# Mutating a nanobody against archease

The target was the protein archease from *Methanopyrus kandleri*.

Target sequence: MPWEEIEHTADAAFRVWADTPEDLLVEAAKALFDLITDLDAVEPEEEVEIEAEGGDLVELLHDWLEEIHFRHEIDGMLFSDFEVKELKKEEGWKVRGVARGEPYDPDRHPFHTEVKAVTYHNMKVEREDGRWVAEYVVDL

Starting nanobody, numbered sequentially along the chain: QLQLVESGGGLVQAGGSMRLSCAASGSDSDSPNGWHRQAPGKQRELVAAITDDRRYYDDSVKGRFTISRDNTKNTVYLQMNSLKVEDTAVYYCARPWYAGGWERYWGQGTQVTVSS

Predicted complex (target, then binder):
């Protein structure tokens, strides 16, 4: 058949689980940066405040990951440690937390993958067997 | 090779307005996405940034500065209103930073001087 594939960015997908929504946010961020680099190679020396919100937990997860990724992109930092300081449910969800890392150093930090965006595609957050589970897809 | 060309700086009186622009050229397709500034004796700081679905402004410029972009021209803009003497700095535009294979690429900068 006369067809050809054009240049296309591949996607990557994650499944993440934790005992609490706070820990789910933390583990989701770790998965993102382990794709980008090696978490073990990044010293958690500098702290960046992260605030996010959403009408439900899917929107919250997306906003949390996108804000962290945004700070990575514009500050030139890699992150390896994450902490939720406060998670509230009022009319919607709000989180305040921190991401910890350091400026990129090509001599110390392996490059694995560029992530262009965190998408809503197939994103979900559910309770399964007493645990929180999330799935999300990133554009490469 | 990627090139960033900033324009629009100069001298302006406090309370005035100024618009900066930065165009990218070269073989890459990604538009510039941010503005940083460096005042005398200080470190370079992020002023504003833009992606497809969000904008960021430093607290010191919120409500006064607006970032925008025209992807058909690979150009990012910074509209600066209600300028203050504290806004005096060299302003640099930037492209999305990329670890490993991409350089964090800066333009040469454009001087903005706000006089009282």
């Amino acid at each position: 058949m006369p067809w050809e594939e054009i240049e296309h960015t591949a996607d990557a997908a994650f499944r993440v689980w934790a005992d609490t929504p706070e820990d789910l946010l933390v583990e989701a961020a770790k998965a993102l940066f382990d794709l980008i680099t090696d978490l073990d190679a990044v010293e958690p020396e500098e702290e960046v405040e992260i605030e996010a919100e959403g009408g439900d937990l899917v929107e919250l997860l997306h906003d949390w990951l996108e804000e962290i990724h945004f700070r990575h992109e514009i500050d030139g930092m890699l992150f390896s440690d994450f902490e939720v300081k406060e998670l509230k449910k009022e009319e919607g969800w709000k989180v305040r937390g921190v991401a910890r890392g350091e400026p990129y150093d090509p001599d110390r930090h392996p490059f694995h993958t560029e992530v262009k965006a965190v998408t809503y595609h197939n994103m979900k957050v559910e309770r399964e067997d007493g645990r929180w589970v999330a799935e999300y897809v990133v554009d490469l | 090779q990627l090139q960033l060309v900033e324009s629009g700086g100069g001298l302006v009186q406090a309370g005035g307005s100024m618009r900066l622009s930065c165009a990218a050229s070269g073989s890459d397709s990604d538009s510039p996405n941010g503005w940083h500034r460096q005042a005398p004796g200080k470190q370079r700081e992020l002023v504003a940034a833009i992606t497809d679905d969000r904008r960021y402004y430093d607290d010191s410029v919120k409500g006064r500065f607006t970032i925008s972009r025209d992807n058909t021209k690979n150009t990012v803009y910074l509209q600066m209103n209600s300028l203050k003497v504290e806004d005096t700095a060299v302003y640099y535009c930037a492209r999305p930073w990329y670890a490993g294979g991409w350089e964090r690429y800066w333009g040469q900068g454009t001087q903005v001087t706000v006089s009282s």

All structures and effects on binding described here are predictions rather than measurements, and may be mistaken.

## 1. Asn33 and Tyr56

With tryptophan in place of Asn33 and asparagine in place of Tyr56, predicted affinity probably fell. In CDR2, Tyr56 had lain against the target's helical residues Phe70 and Ile74; asparagine reached only Phe70, and the new CDR1 tryptophan merely grazed Ile74. Losing aromatic cover on this hydrophobic patch may have hurt, although the whole pose also shifted. The starting nanobody remained the template.

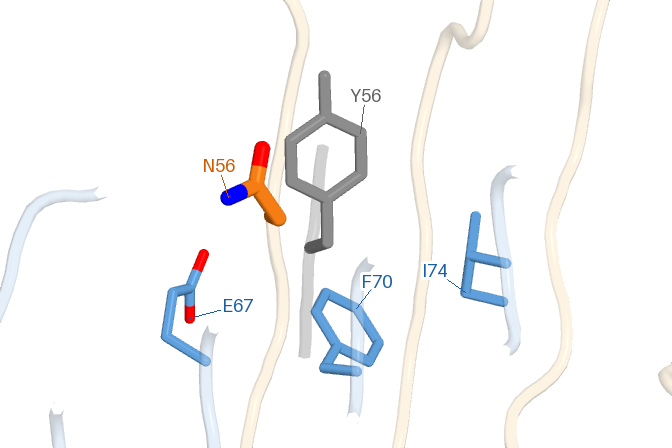
Asparagine (orange, new) in place of Tyr56 (gray, old), with target Glu67, Phe70 and Ile74 in blue. In every panel, a dashed line is a polar contact in that particular model; the text counts only contacts that most of the models share.

## 2. Arg55, Tyr98 and Ala99

Threonine in place of Arg55, phenylalanine in place of Tyr98 and aspartate in place of Ala99 left predicted affinity about level. Position 55 made no lasting contact either way, while CDR3 positions 98 and 99 let go of target Glu114 and Phe111. New contacts from the nanobody's Tyr56 and Trp102 may have compensated. The template was unchanged.

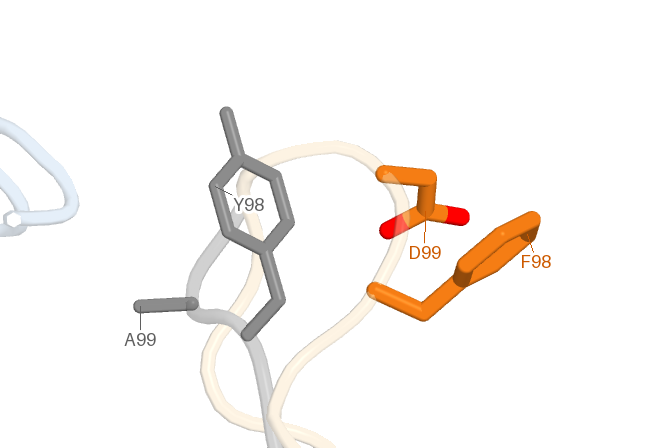
Phenylalanine in place of Tyr98 and aspartate in place of Ala99, with the old binder superposed on the new pose.

## 3. Trp97, Ala99 and Arg104

This mutant carried arginine in place of Trp97, glycine in place of Ala99 and asparagine in place of Arg104, and its predicted affinity fell. In CDR3, Trp97 had rested on target His72, Gly76 and Tyr104, and Arg104 had hydrogen-bonded to the backbone of target Glu73. No reliable pose emerged to show which change mattered, and none was kept.

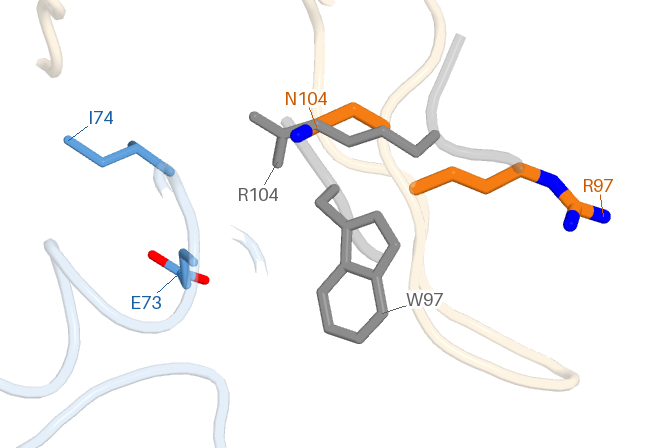
Arginine in place of Trp97 and asparagine in place of Arg104 near target Glu73 and Ile74, with the old binder overlaid on the new pose.

## 4. Arg54 and Gly100

With lysine in place of Arg54 and valine in place of Gly100, predicted affinity held steady, and the template stood. Lysine preserved CDR2's salt bridges to target Asp63 and Glu67, suggesting that either cation suited this acidic stretch. Position 100 lost its backbone hydrogen bond to target Tyr104, while neighbouring Trp102 met target His72.

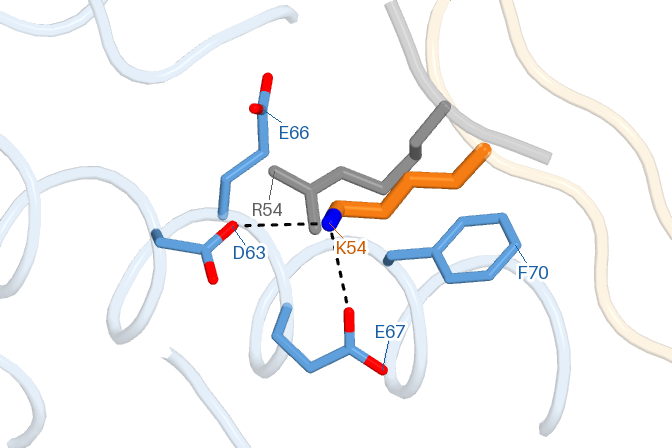
Lysine in place of Arg54, with target Asp63, Glu66, Glu67 and Phe70.

## 5. Arg54 and Trp102

When lysine in place of Arg54 was paired with asparagine in place of Trp102, predicted affinity fell. The mutant could not be placed with confidence and was dropped. Since lysine had just been tolerated, the likelier cause was trading CDR3's broad indole, which had touched target Glu114, for a small polar amide.

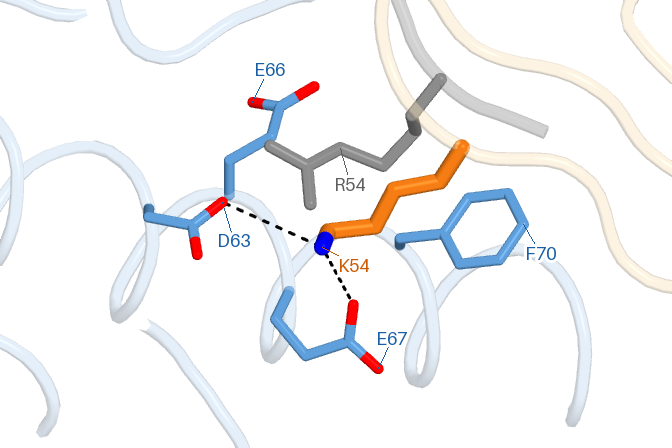
Lysine in place of Arg54 in this mutant, beside target Asp63, Glu66, Glu67 and Phe70.

## 6. Arg104

Leucine in place of Arg104, on its own, made predicted affinity rise. This CDR3 position exchanged its hydrogen bond to the target's Glu73 backbone for packing against Asp75. Nearby, Trp102 gained packing and a hydrogen bond with target His72 as Trp97 withdrew from target Gly76 and Tyr104, so the benefit may have come from the loop resettling. This mutant became the template.

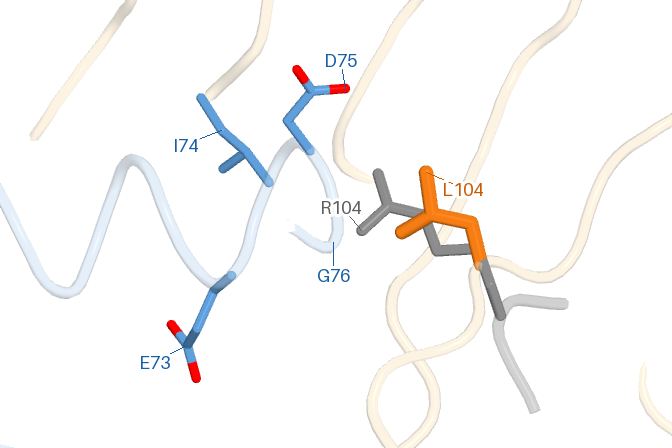
Leucine in place of Arg104, with target Glu73, Ile74, Asp75 and Gly76.

## 7. Ala49

With tyrosine in place of Ala49, predicted affinity fell sharply. The methyl of this CDR2 alanine had sat directly against target Ile74, probably leaving no room for a phenol ring. The mutant had no convincing pose and was discarded.

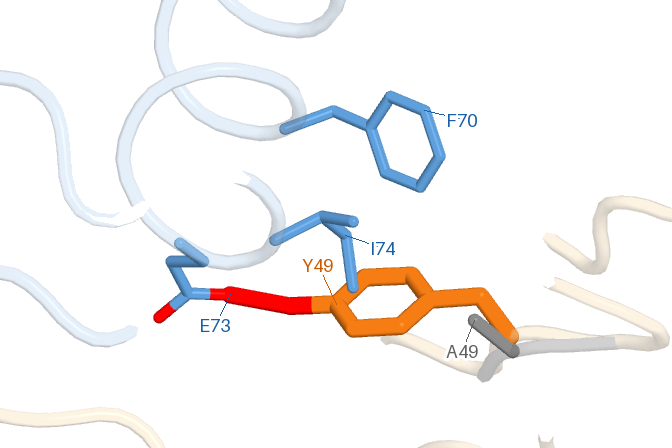
Tyrosine in place of Ala49 near target Phe70, Glu73 and Ile74, with the old binder superposed on the new pose.

## 8. Thr51, Pro96 and Trp102

Tyrosine in place of Thr51, valine in place of Pro96 and alanine in place of Trp102 brought a steep fall in predicted affinity. Thr51 had contacted target Phe70, Pro96 had brushed target Glu73, and Trp102 had nestled among target Ile36, His72, Leu78, Tyr104 and Phe111. Alanine could hardly fill that largely hydrophobic site, but with simultaneous mutations and an uncertain pose, the cause remained open. The template stayed.

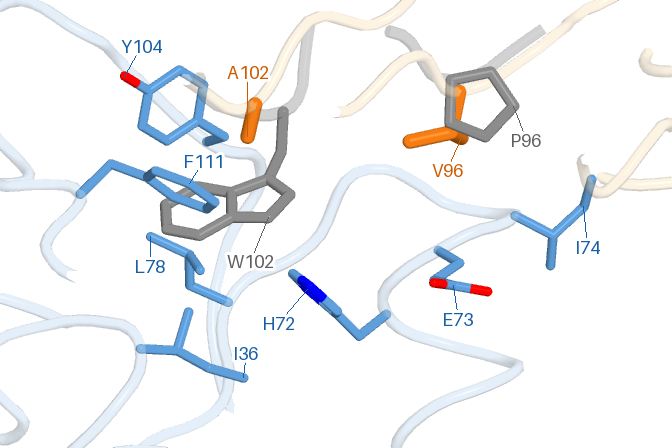
Alanine in place of Trp102 and valine in place of Pro96, with target residues including His72, Glu73, Tyr104 and Phe111.

## 9. Tyr98

Arginine in place of Tyr98 caused predicted affinity to fall and was not kept. The CDR3 ring had lain against target Phe111 and Glu114, whereas arginine gave no dependable pose. Despite the nearby carboxylate, this spot seemed to prefer an aromatic surface to a positive charge.

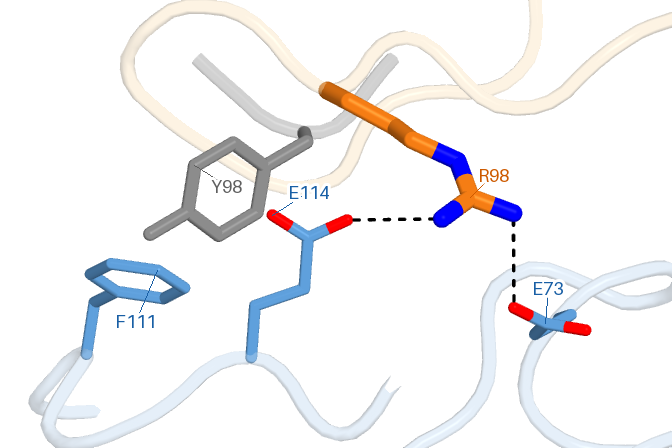
Arginine in place of Tyr98, with target Glu73, Phe111 and Glu114.

## 10. Trp97 and Ala99

With valine in place of Trp97 and aspartate in place of Ala99, predicted affinity rose, giving a new template. Neither CDR3 position held the target steadily before or after, so the effect was presumably indirect. The nanobody's Pro32 now met target Phe70 and Glu73, and its His36 hydrogen-bonded to the target's Ile74 backbone, although Trp102 lost its contact with target Ile36 and its hydrogen bond to His72.

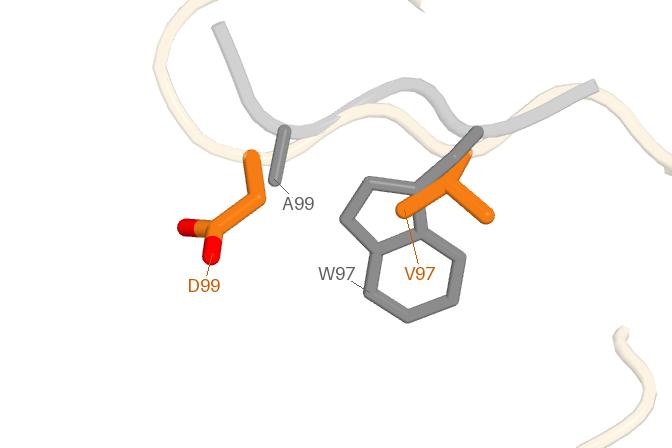
Valine in place of Trp97 and aspartate in place of Ala99.

## 11. Pro32, Pro96 and Trp102

Next came isoleucine in place of Pro32, isoleucine in place of Pro96 and leucine in place of Trp102. Predicted affinity hardly moved, and the template was retained. Position 32 shifted from target Phe70 to Ile74 while keeping Glu73, and position 96 still made only glancing contact. Leu102 covered less than tryptophan but held target His72, Gly76, Tyr104 and Phe111, suggesting that a smaller hydrophobe could suffice.

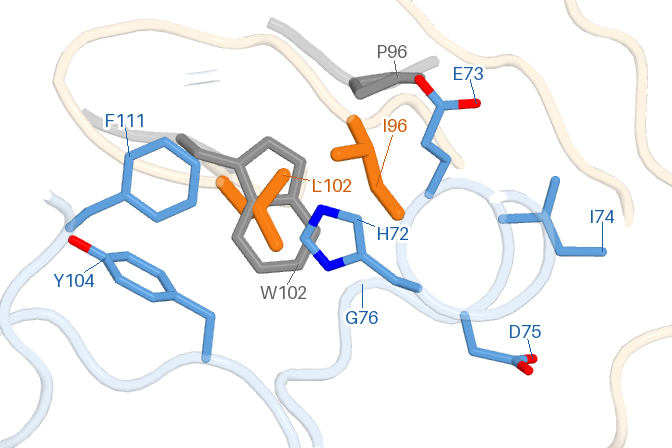
Leucine in place of Trp102 and isoleucine in place of Pro96, with target His72 through Gly76, Tyr104 and Phe111.

## 12. Asn33, Thr51 and Arg55

Methionine in place of Asn33, lysine in place of Thr51 and threonine in place of Arg55 produced a rise in predicted affinity. In CDR2, Lys51 kept threonine's contact with target Phe70 and reached further, forming a salt bridge with Glu73 and a hydrogen bond to the target's Lys116 backbone. Positions 33 and 55 still only skimmed the surface, making the long, charged lysine a plausible explanation, though it was never tested alone. All three were carried forward.

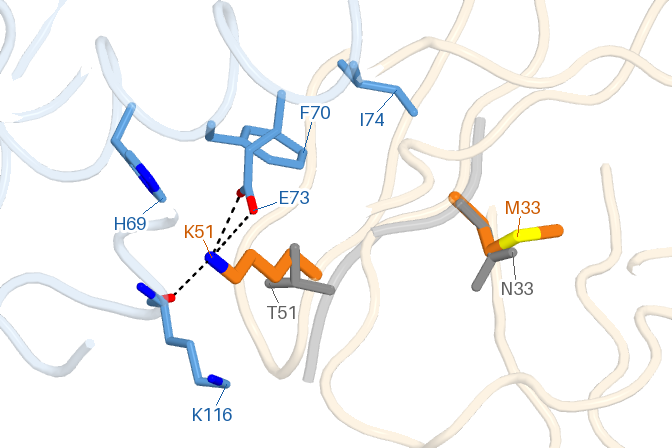
Lysine in place of Thr51 and methionine in place of Asn33, with target His69, Phe70, Glu73, Ile74 and Lys116.

## 13. Tyr98, Trp102 and Leu104

With phenylalanine in place of Tyr98, isoleucine in place of Trp102 and methionine in place of Leu104, predicted affinity rose slightly. Lacking a hydroxyl, Phe98 leaned on target Glu73 instead of hydrogen-bonding to it, and kept Phe111 and Glu114. Ile102 held target Gly76, Tyr104 and Phe111 but released His72 and Glu73, while Met104 made lighter contact than leucine had. The nanobody's Pro32 and Tyr56 closed onto target Ile74, perhaps offsetting those losses. This became the template.

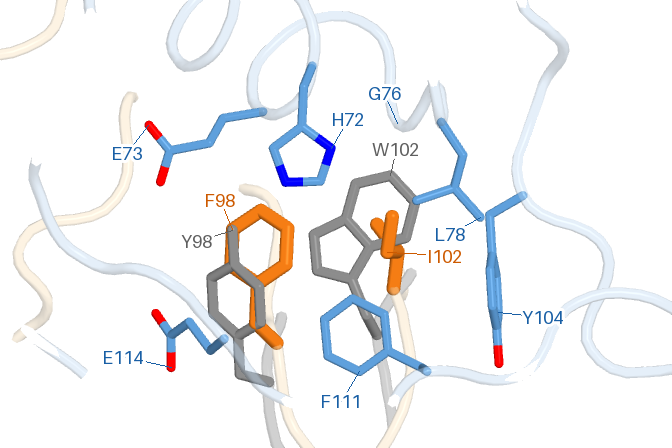
Isoleucine in place of Trp102 and phenylalanine in place of Tyr98, with target residues including Glu73, Gly76, Tyr104, Phe111 and Glu114.

## 14. Pro32

Valine in place of Pro32 left predicted affinity essentially unchanged and was not adopted. Both side chains sat against target Glu73 and Ile74, so this CDR1 contact apparently did not depend on the proline ring.

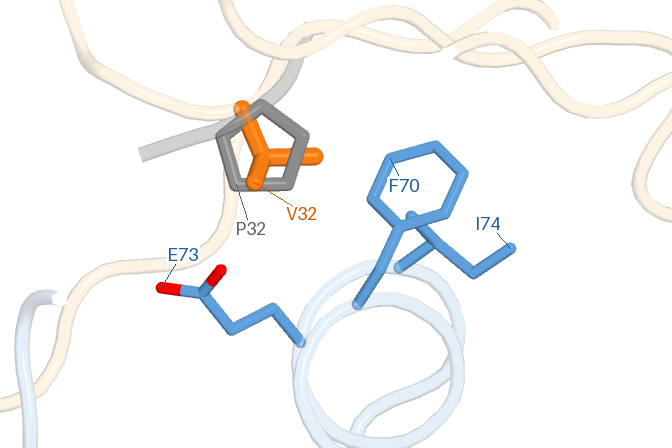
Valine in place of Pro32, with target Phe70, Glu73 and Ile74.

## 15. Val97 and Ile102

Given arginine in place of Val97 and tyrosine in place of Ile102, predicted affinity stayed about the same. Position 97 remained disengaged. Tyr102 added packing against target Ile36, His72 and Leu78 and hydrogen bonds to the backbones of Ile36 and Thr113. Meanwhile, the nanobody's Pro32 and Tyr56 slipped off target Ile74, possibly cancelling the gain. The template stood.

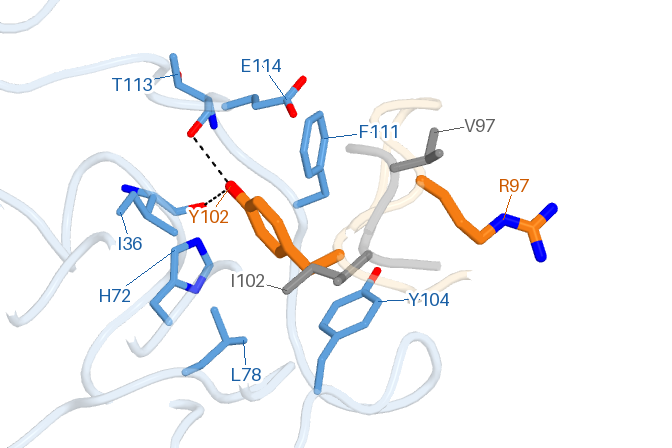
Tyrosine in place of Ile102 and arginine in place of Val97, with target residues including Ile36, His72, Leu78 and Thr113.

## 16. Pro32, Pro96 and Glu103

With valine in place of Pro32, isoleucine in place of Pro96 and tyrosine in place of Glu103, predicted affinity fell slightly. Val32 preserved proline's contacts, Ile96 gained packing against target Ile74 and Asp75, and position 103 had no stable partner before or after. These contacts did not explain the decline, and the mutant was set aside.

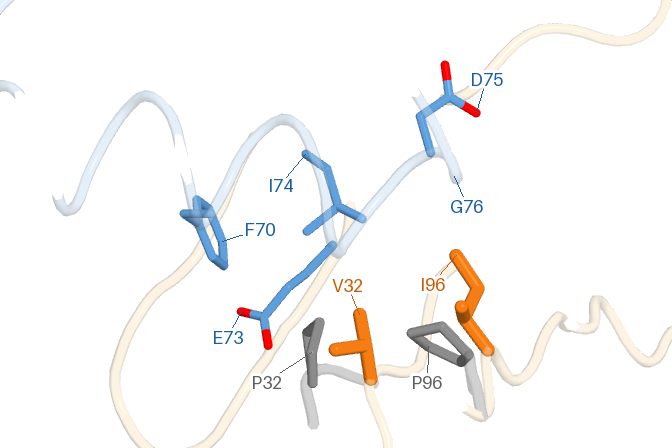
Valine in place of Pro32 and isoleucine in place of Pro96, with target Phe70 and Glu73 through Gly76.

## The final design and what the predictions favored

Mutant 13 was the best overall, with predicted affinity far above that of the starting nanobody.

Final sequence: QLQLVESGGGLVQAGGSMRLSCAASGSDSDSPMGWHRQAPGKQRELVAAIKDDRTYYDDSVKGRFTISRDNTKNTVYLQMNSLKVEDTAVYYCARPVFDGGIEMYWGQGTQVTVSS

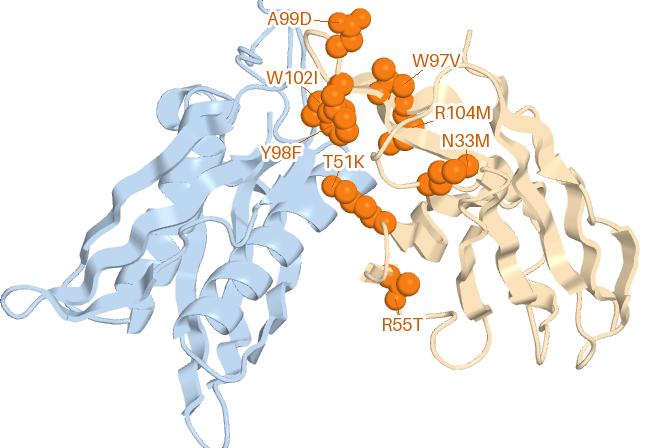
The final complex, with archease pale blue, the nanobody pale orange and side chains that differ from the start as orange spheres.

The predictions favored hydrophobic cover over target Phe70 and Ile74, supplied by the nanobody's framework Leu46, a small Ala49, an aromatic Tyr56 and proline or valine at 32. Beside that patch, they favored long cations facing the helix's carboxylates: arginine or lysine at 54 for target Asp63 and Glu67, and probably lysine at 51 for target Glu73.

In CDR3, they favored an aromatic ring at 98 against target Phe111 and Glu114, and a substantial hydrophobic or aromatic side chain at 102 against target Tyr104 and Phe111. Leucine was preferred to arginine at nanobody position 104, where methionine was also accommodated. The changes to avoid, on these predictions, were bulk at 49, arginine at 98 and, less certainly, alanine or asparagine at 102.